The target was a DUF2442 domain-containing protein from Hyphomicrobiales.

Target sequence: MTTLDIDEGQLQVRSVDVTDDSIIFDMMDGRRIVAPLWWYPRLAKASPEQRAKGEILPFGDAVGWEDIDEYISAKALIIGGAAPGAILPAQAAE

Starting antibody Fv, numbered sequentially along each chain: VH: QVQLQESGPGLVKPSQTLSLTCSFSGFSLSKPDVAVGWIRQPSGKGLEWLAHINSKDMIYYNPSLKSRLTISKDTSKNQVSLKITSVTAADTAVYFCAHMYLRYASFDYWGQGTLVTVSS VL: DIQMTQSTSSLSASVGDRVTITCRASQSISGYLNWYQQKPGKAVKLLIYYASKLQSGVPSRFSGSGSGTDYTLTISSLQQEDFATYFCQQVVTSNMTFGQGTKLEIK

Predicted structure:
């Protein structure tokens, strides 16, 4: 796939939450996109306080955690795929 | 210290492809919190954003020009390139490249600009 | 698509004056607005980001304010080096757009 033709409104993030095992984007159009936290090693290794500092970037289509140098776009969450260096937890393999 | 310098052909004939290169120093496009963008200014006119690209290959184009624009990067050479196809006199402008800090989408360092004239 | 309007294209003022430049968005931009200064022969300079945050190295006589659709750049006491063209820019959407500019000239 060379391109993904997505309307800008479909990529707008309303809020972000990081749980012990998931990253969750609540989208402006009402959808919720959930991805495994282990996909993103820096976020997975971060403290709860660091995880809570995600900020929606300008354009509204990505979230940044400046203190841990992590940036995740809504497009990347939709397409999927673990980041380099991600390690599949034994429990998540089920 | 951040520095950016544009290079381009100066003169381009209508219908040809305009190719621009931004060479920069003092930062790396391997860093996830930055992007490099292109802005142009026709003589005596305002600023028009064209495109930007970041370290994670998130690419954004001005939608009115998207079908004619291609932005690319060479992180190892600290370069970003822009191509504009099928140029007309309306593409005559000074072209700037600029460092953008992603958190506020602020263009905080600009090159001096390079004039491109489209003329037969 | 968000249009940015700087209703005044040219403004005359004297050194020492308090100057206000306005910028209006066609819809709410929630403070996602930057201000730039352009002088002939010089690189464009960022002055203000996120409506009111002063860029490092910019004199404190520059300030930004506003919310929703209406934003202002204020120069509290105009200096000789401040005669330039000023642009606002919205950054709330991926199609970032600039105002058409306000040229500040010596009265």
């Amino acid at each position: 796939m060379t391109t993904l033709d997505i309307d800008e409104g479909q990529l707008q993030v309303r809020s972000v939450d990081v749980t012990d095992d998931s990253i969750i984007f609540d989208m402006m159009d009402g959808r919720r996109i959930v991805a495994p936290l282990w996909w993103y090693p820096r976020l997975a290794k971060a403290s709860p306080e660091q995880r809570a500092k995600g900020e929606i970037l300008p354009f509204g289509d990505a979230v940044g955690w400046e203190d841990i140098d992590e940036y995740i776009s809504a497009k990347a969450l939709i397409i999927g795929g673990a980041a380099p260096g991600a390690i599949l937890p034994a429990q998540a393999a089920e | 210290q951040v520095q950016l310098q544009e290079s381009g052909p100066g003169l381009v004939k209508p219908s040809q492809t305009l190719s621009l290169t931004c060479s920069f120093s003092g930062f790396s496009l391997s860093k996830p919190d930055v992007a490099v963008g292109w802005i142009r200014q026709p003589s005596g006119k305002g600023l028009e954003w064209l495109a930007h690209i970041n370290s994670k290959d998130m690419i954004y184009y001005n939608p009115s020009l998207k079908s004619r624009l291609t932005i690319s990067k060479d992180t190892s050479k600290n370069q970003v390139s822009l191509k504009i196809t099928s140029v007309t006199a309306a593409d005559t402008a000074v072209y700037f490249c600029a460092h953008m800090y992603l958190r506020y989408a602020s263009f905080d360092y600009w090159g001096q600009g390079t004039l491109v004239t489209v003329s037969s | 698509d968000i249009q940015m309007t700087q209703s005044t294209s040219s403004l005359s003022a004297s050194v020492g004056d308090r100057v206000t430049i306005t910028c209006r968005a066609s819809q709410s931009i929630s403070g996602y607005l930057n201000w730039y200064q352009q002088k002939p022969g010089k690189a464009v300079k960022l002055l203000i980001y996120y409506a009111s945050k002063l860029q490092s190295g910019v004199p404190s006589r520059f300030s930004g304010s506003g919310s929703g659709t209406d934003y202002t750049l204020t120069i509290s006491s105009l200096q000789q080096e401040d005669f330039a063209t000023y642009f606002c820019q919205q950054v709330v959407t991926s199609n970032m757009t600039f105002g058409q500019g306000t040229k500040l000239e010596i009265k």

All structures and effects on binding described here were predicted by a model, so they are at best reasonable guesses and not measurements.

## Trial 1: heavy D33

Swapping D to E at heavy position 33, in CDR-H1, was predicted to be deleterious. The side chain grew longer and kept its charge, but neither the starting design nor the variant could be placed reliably on the target, so no contact explained the result.

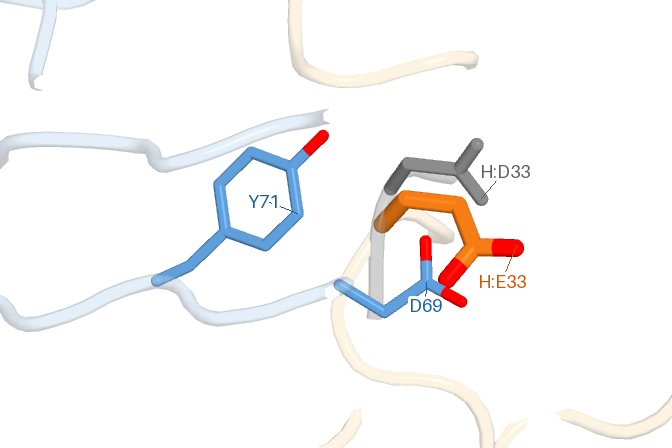
D to E at heavy position 33, with the old side chain in gray, the new one in orange, and target D69 and Y71 in blue. Throughout, dashed lines are the polar contacts of just the one model drawn; the discussion ignores those that don't recur across predictions.

## Trial 2: heavy K31

K to R at heavy position 31, also in CDR-H1, was expected to help, and the variant became the incumbent, the best design so far. The complex now had a defined arrangement, yet the arginine made no consistent contact with the target, leaving its advantage unexplained.

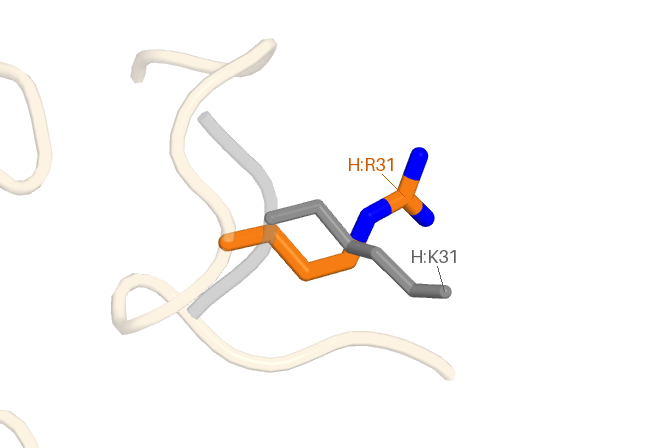
K to R at heavy position 31, with no target residue near enough to draw.

## Trial 3: heavy Y101

In CDR-H3, Y to F at heavy position 101 was expected to hurt and was dropped. The tyrosine had hydrogen-bonded to target E66. Phenylalanine kept the ring without the hydroxyl, and the binding mode became uncertain, suggesting that the bond had helped position the loop.

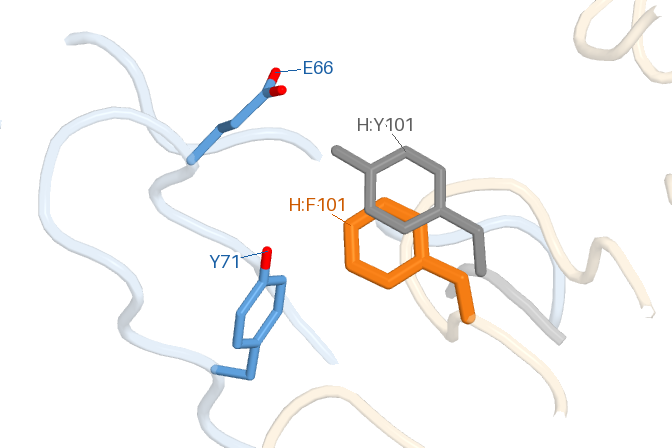
Y to F at heavy position 101, beside target E66 and Y71.

## Trial 4: heavy Y60

Y to F at heavy position 60 was predicted to be strongly deleterious. This CDR-H2 tyrosine had rested against target E8 and F59 while hydrogen-bonding to target D61. With phenylalanine, no dependable complex emerged. A ring alone was apparently insufficient beside a carboxylate that could accept a hydrogen bond.

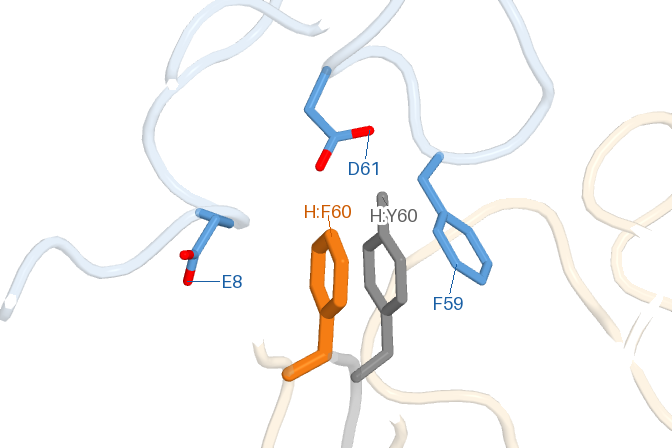
Y to F at heavy position 60, with target E8, F59 and D61.

## Trial 5: heavy I59

The neighboring swap, I to A at heavy position 59, was expected to hurt badly. Isoleucine had only grazed target E8, yet the alanine variant had no reliable placement. So slight a contact hardly explained the loss; the larger, branched side chain may have supported the shape of CDR-H2.

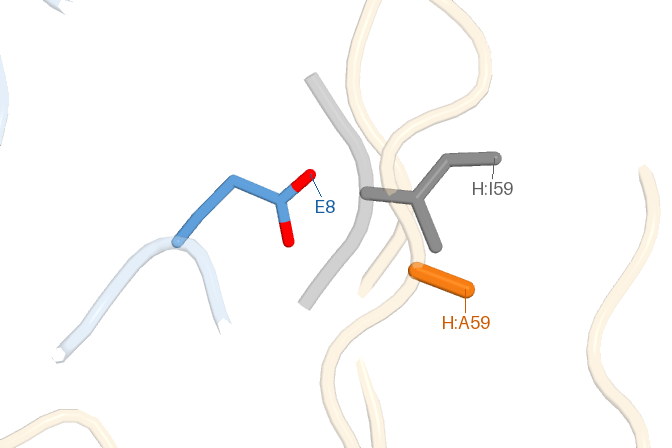
I to A at heavy position 59, near target E8.

## Trial 6: heavy S106

S to T at heavy position 106 was predicted to be deleterious. The serine had made no lasting target contact, and threonine left the docking in doubt. The extra methyl group may have disturbed CDR-H3 internally, but the contacts gave no answer.

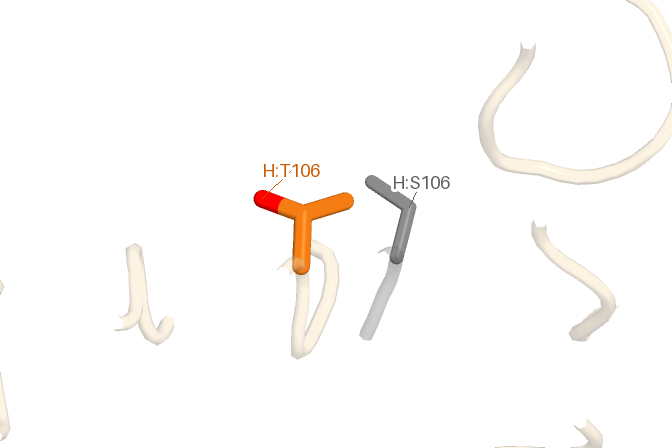
S to T at heavy position 106, with no target residue close enough to show.

## Trial 7: heavy L102

Changing L to F at heavy position 102, in CDR-H3, was expected to hurt. Leucine had brushed target P58, whereas the phenylalanine variant found no clear position on the target. The rigid, bulkier ring was perhaps harder to accommodate.

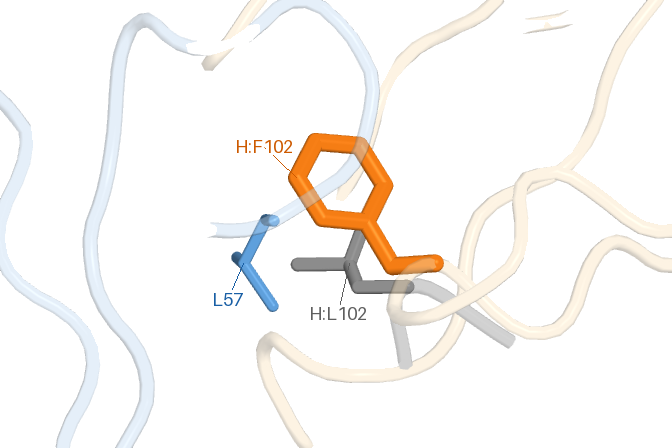
L to F at heavy position 102, near target L57.

## Trial 8: light S94

In CDR-L3, S to M at light position 94 was predicted to be deleterious, and the incumbent stood. Serine had sat against target F59, but with methionine the complex was poorly defined. This suggested limited room for a long side chain.

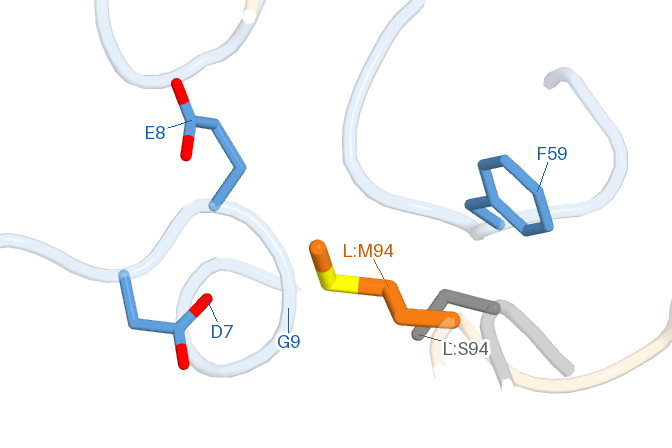
S to M at light position 94, with target D7, E8, G9 and F59.

## Trial 9: heavy M58

M to D at heavy position 58, in CDR-H2, was predicted to be beneficial and joined heavy R31 in the incumbent. Methionine had simply leaned on target S73, whereas aspartate hydrogen-bonded to it. A short hydrogen-bond acceptor probably suited this polar residue better than a long hydrophobic chain did.

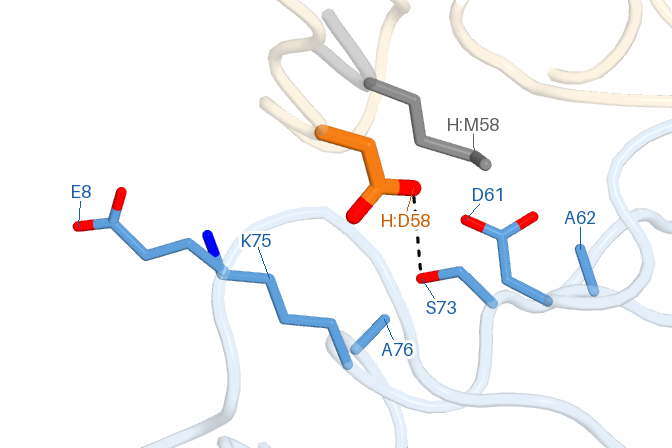
M to D at heavy position 58, among target residues including D61, S73 and K75.

## Trial 10: heavy K56

K to R at heavy position 56, in CDR-H2, was predicted to be neutral, so lysine stayed. Both residues formed a salt bridge with target E70 and a hydrogen bond to the backbone of target Y71, so either cation seemed adequate. Heavy D33 lost its packing against target Y71, at no evident net cost.

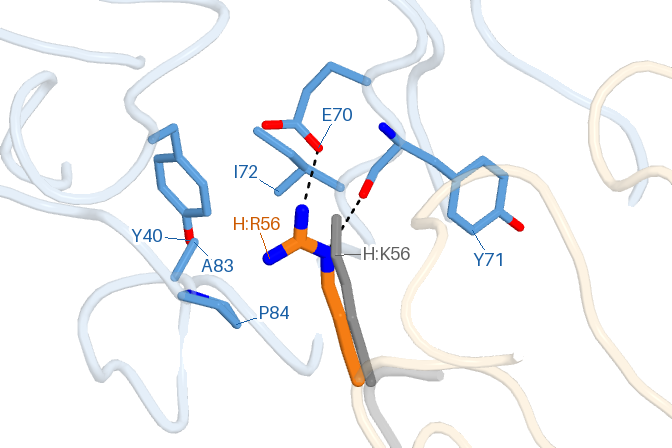
K to R at heavy position 56, with target residues including E70, Y71 and I72.

## Trial 11: light V92

Little change was expected from V to F at light position 92, and the swap was not kept. Both side chains only skimmed target F59 from CDR-L3. The added hydrophobic surface presumably gained nothing because it met so little of the target.

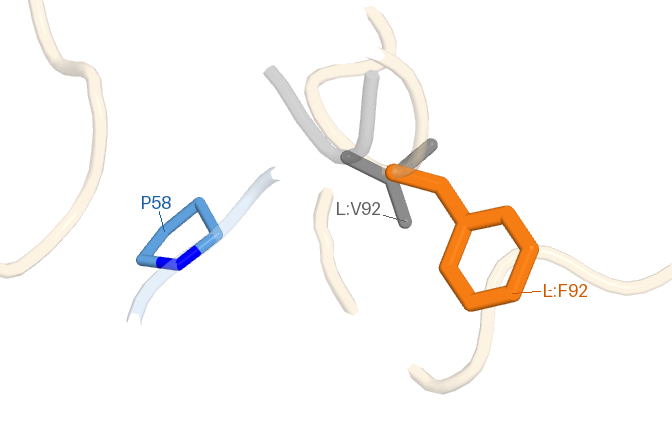
V to F at light position 92, near target P58.

## Trial 12: heavy R103

R to I at heavy position 103, in CDR-H3, was expected to help greatly and entered the incumbent. Arginine had formed salt bridges with target E55 and E66; isoleucine instead packed against target G64 and E66. Exposed salt bridges often contribute little because their charges must give up water, and a compact side chain may have fitted this strand better.

The wider interface shifted too. Heavy Y104 gained a hydrogen bond to target E66, heavy D33 moved its packing from target Y71 to D69, and heavy R31 approached the similarly charged target R42. Heavy H52 lost its packing against target F59, and heavy K56 its salt bridge with target E70. The benefit may therefore have reflected a broader resettling.

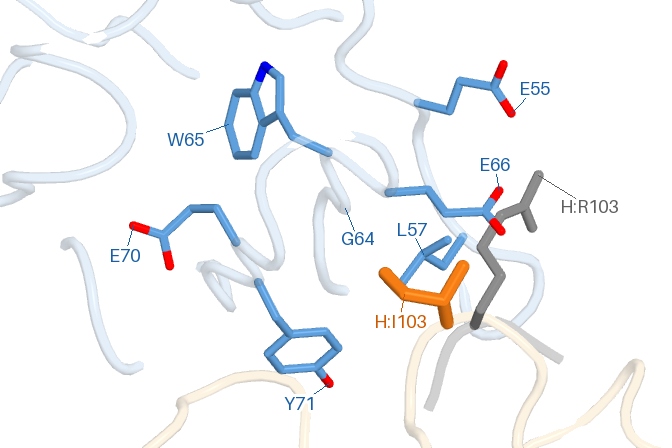
R to I at heavy position 103, with target residues including E55, G64 and E66.

## Trial 13: heavy D58

Reverting D to M at heavy position 58 was predicted to be strongly deleterious, so aspartate remained. The hydrogen bond to target S73 gave way to simple packing, and renewed contact between heavy Y60 and target F59 did not compensate. Swaps in both directions thus pointed to the value of a polar partner for that serine.

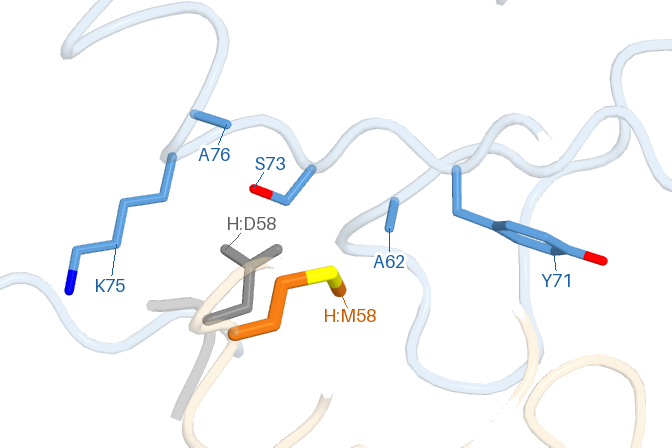
D to M at heavy position 58, with target residues including Y71, S73 and K75.

## Trial 14: heavy L102

L to Y at heavy position 102 was expected to hurt severely. In this incumbent, leucine lay against target Y71, and with tyrosine the binder had no trustworthy placement. Since phenylalanine had also fared poorly, aromatic bulk was a likelier problem than the hydroxyl alone.

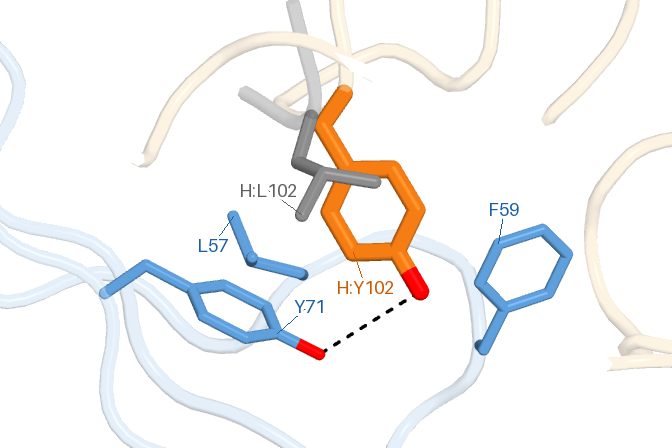
L to Y at heavy position 102, with target L57, F59 and Y71.

## Trial 15: heavy Y60

Y to W at heavy position 60 was predicted to be deleterious. Tryptophan preserved the hydrogen bond to target D61, but packed against target Y71 instead of D61. The penalty was milder than for phenylalanine, though against a different incumbent, which suggested that both a hydrogen-bond donor and the shape of the ring mattered.

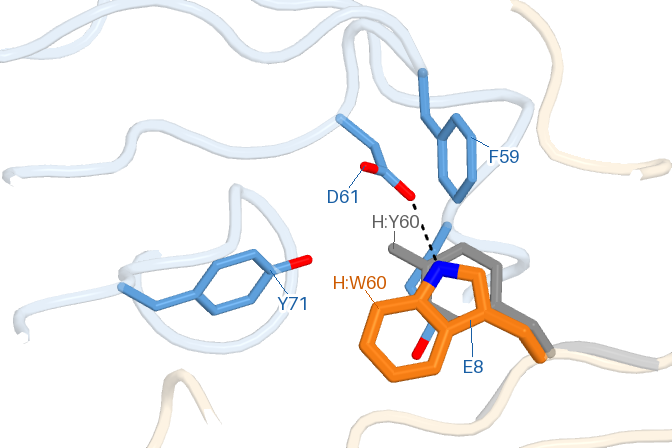
Y to W at heavy position 60, with target E8, F59, D61 and Y71.

## Trial 16: light T93

T to I at light position 93, in CDR-L3, was predicted to be neutral, leaving the incumbent in place. Either residue made only glancing contact with target F59, which probably explained the tolerance. Heavy Y60 gained a hydrogen bond to target Y71 without a clear overall benefit.

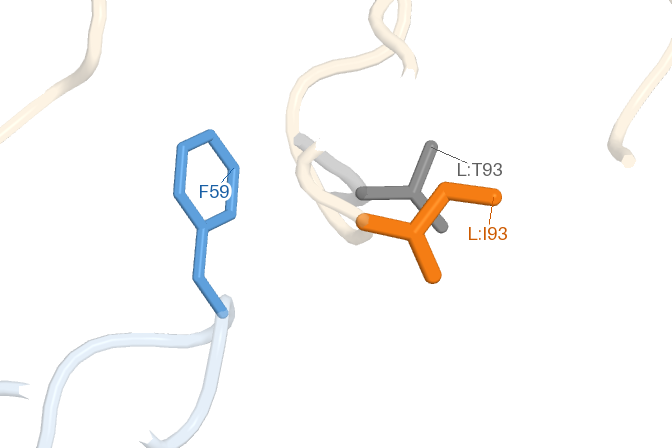
T to I at light position 93, beside target F59.

## What the predictions favored

The best design carried K to R at heavy position 31, M to D at heavy position 58 and R to I at heavy position 103. It was predicted to be far better than the start, and its interface was modelled with confidence.

Final sequence: VH: QVQLQESGPGLVKPSQTLSLTCSFSGFSLSRPDVAVGWIRQPSGKGLEWLAHINSKDDIYYNPSLKSRLTISKDTSKNQVSLKITSVTAADTAVYFCAHMYLIYASFDYWGQGTLVTVSS VL: DIQMTQSTSSLSASVGDRVTITCRASQSISGYLNWYQQKPGKAVKLLIYYASKLQSGVPSRFSGSGSGTDYTLTISSLQQEDFATYFCQQVVTSNMTFGQGTKLEIK

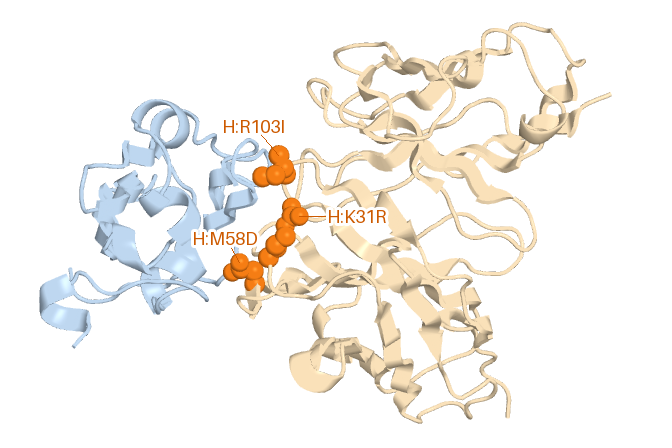
The final complex, with the target in pale blue, the binder in pale orange and the side chains that differ from the start as orange spheres.

Against this target, the predictions favored hydrogen-bonding side chains in CDR-H2: aspartate at heavy 58 for target S73 and tyrosine at heavy 60 for target D61. In CDR-H3 they favored aliphatic packing, with heavy L102 on target Y71 and heavy I103 on target G64 and E66, alongside a hydrogen bond from heavy Y104 to that glutamate. Arginine was preferred at heavy 31, where it ultimately formed a salt bridge with target D69 despite lying near target R42. Heavy P32 met target R42 and E70, light Y32 covered target P58, and light S94 and M96 rested against target F59.

The predictions argued against removing the hydroxyl at heavy 60 or 101, placing tryptophan at heavy 60 or an aromatic ring at heavy 102, trimming heavy I59, and enlarging heavy D33, heavy S106 or light S94. Extra hydrophobic bulk at light 92 or 93, where contact was slight, brought no expected gain.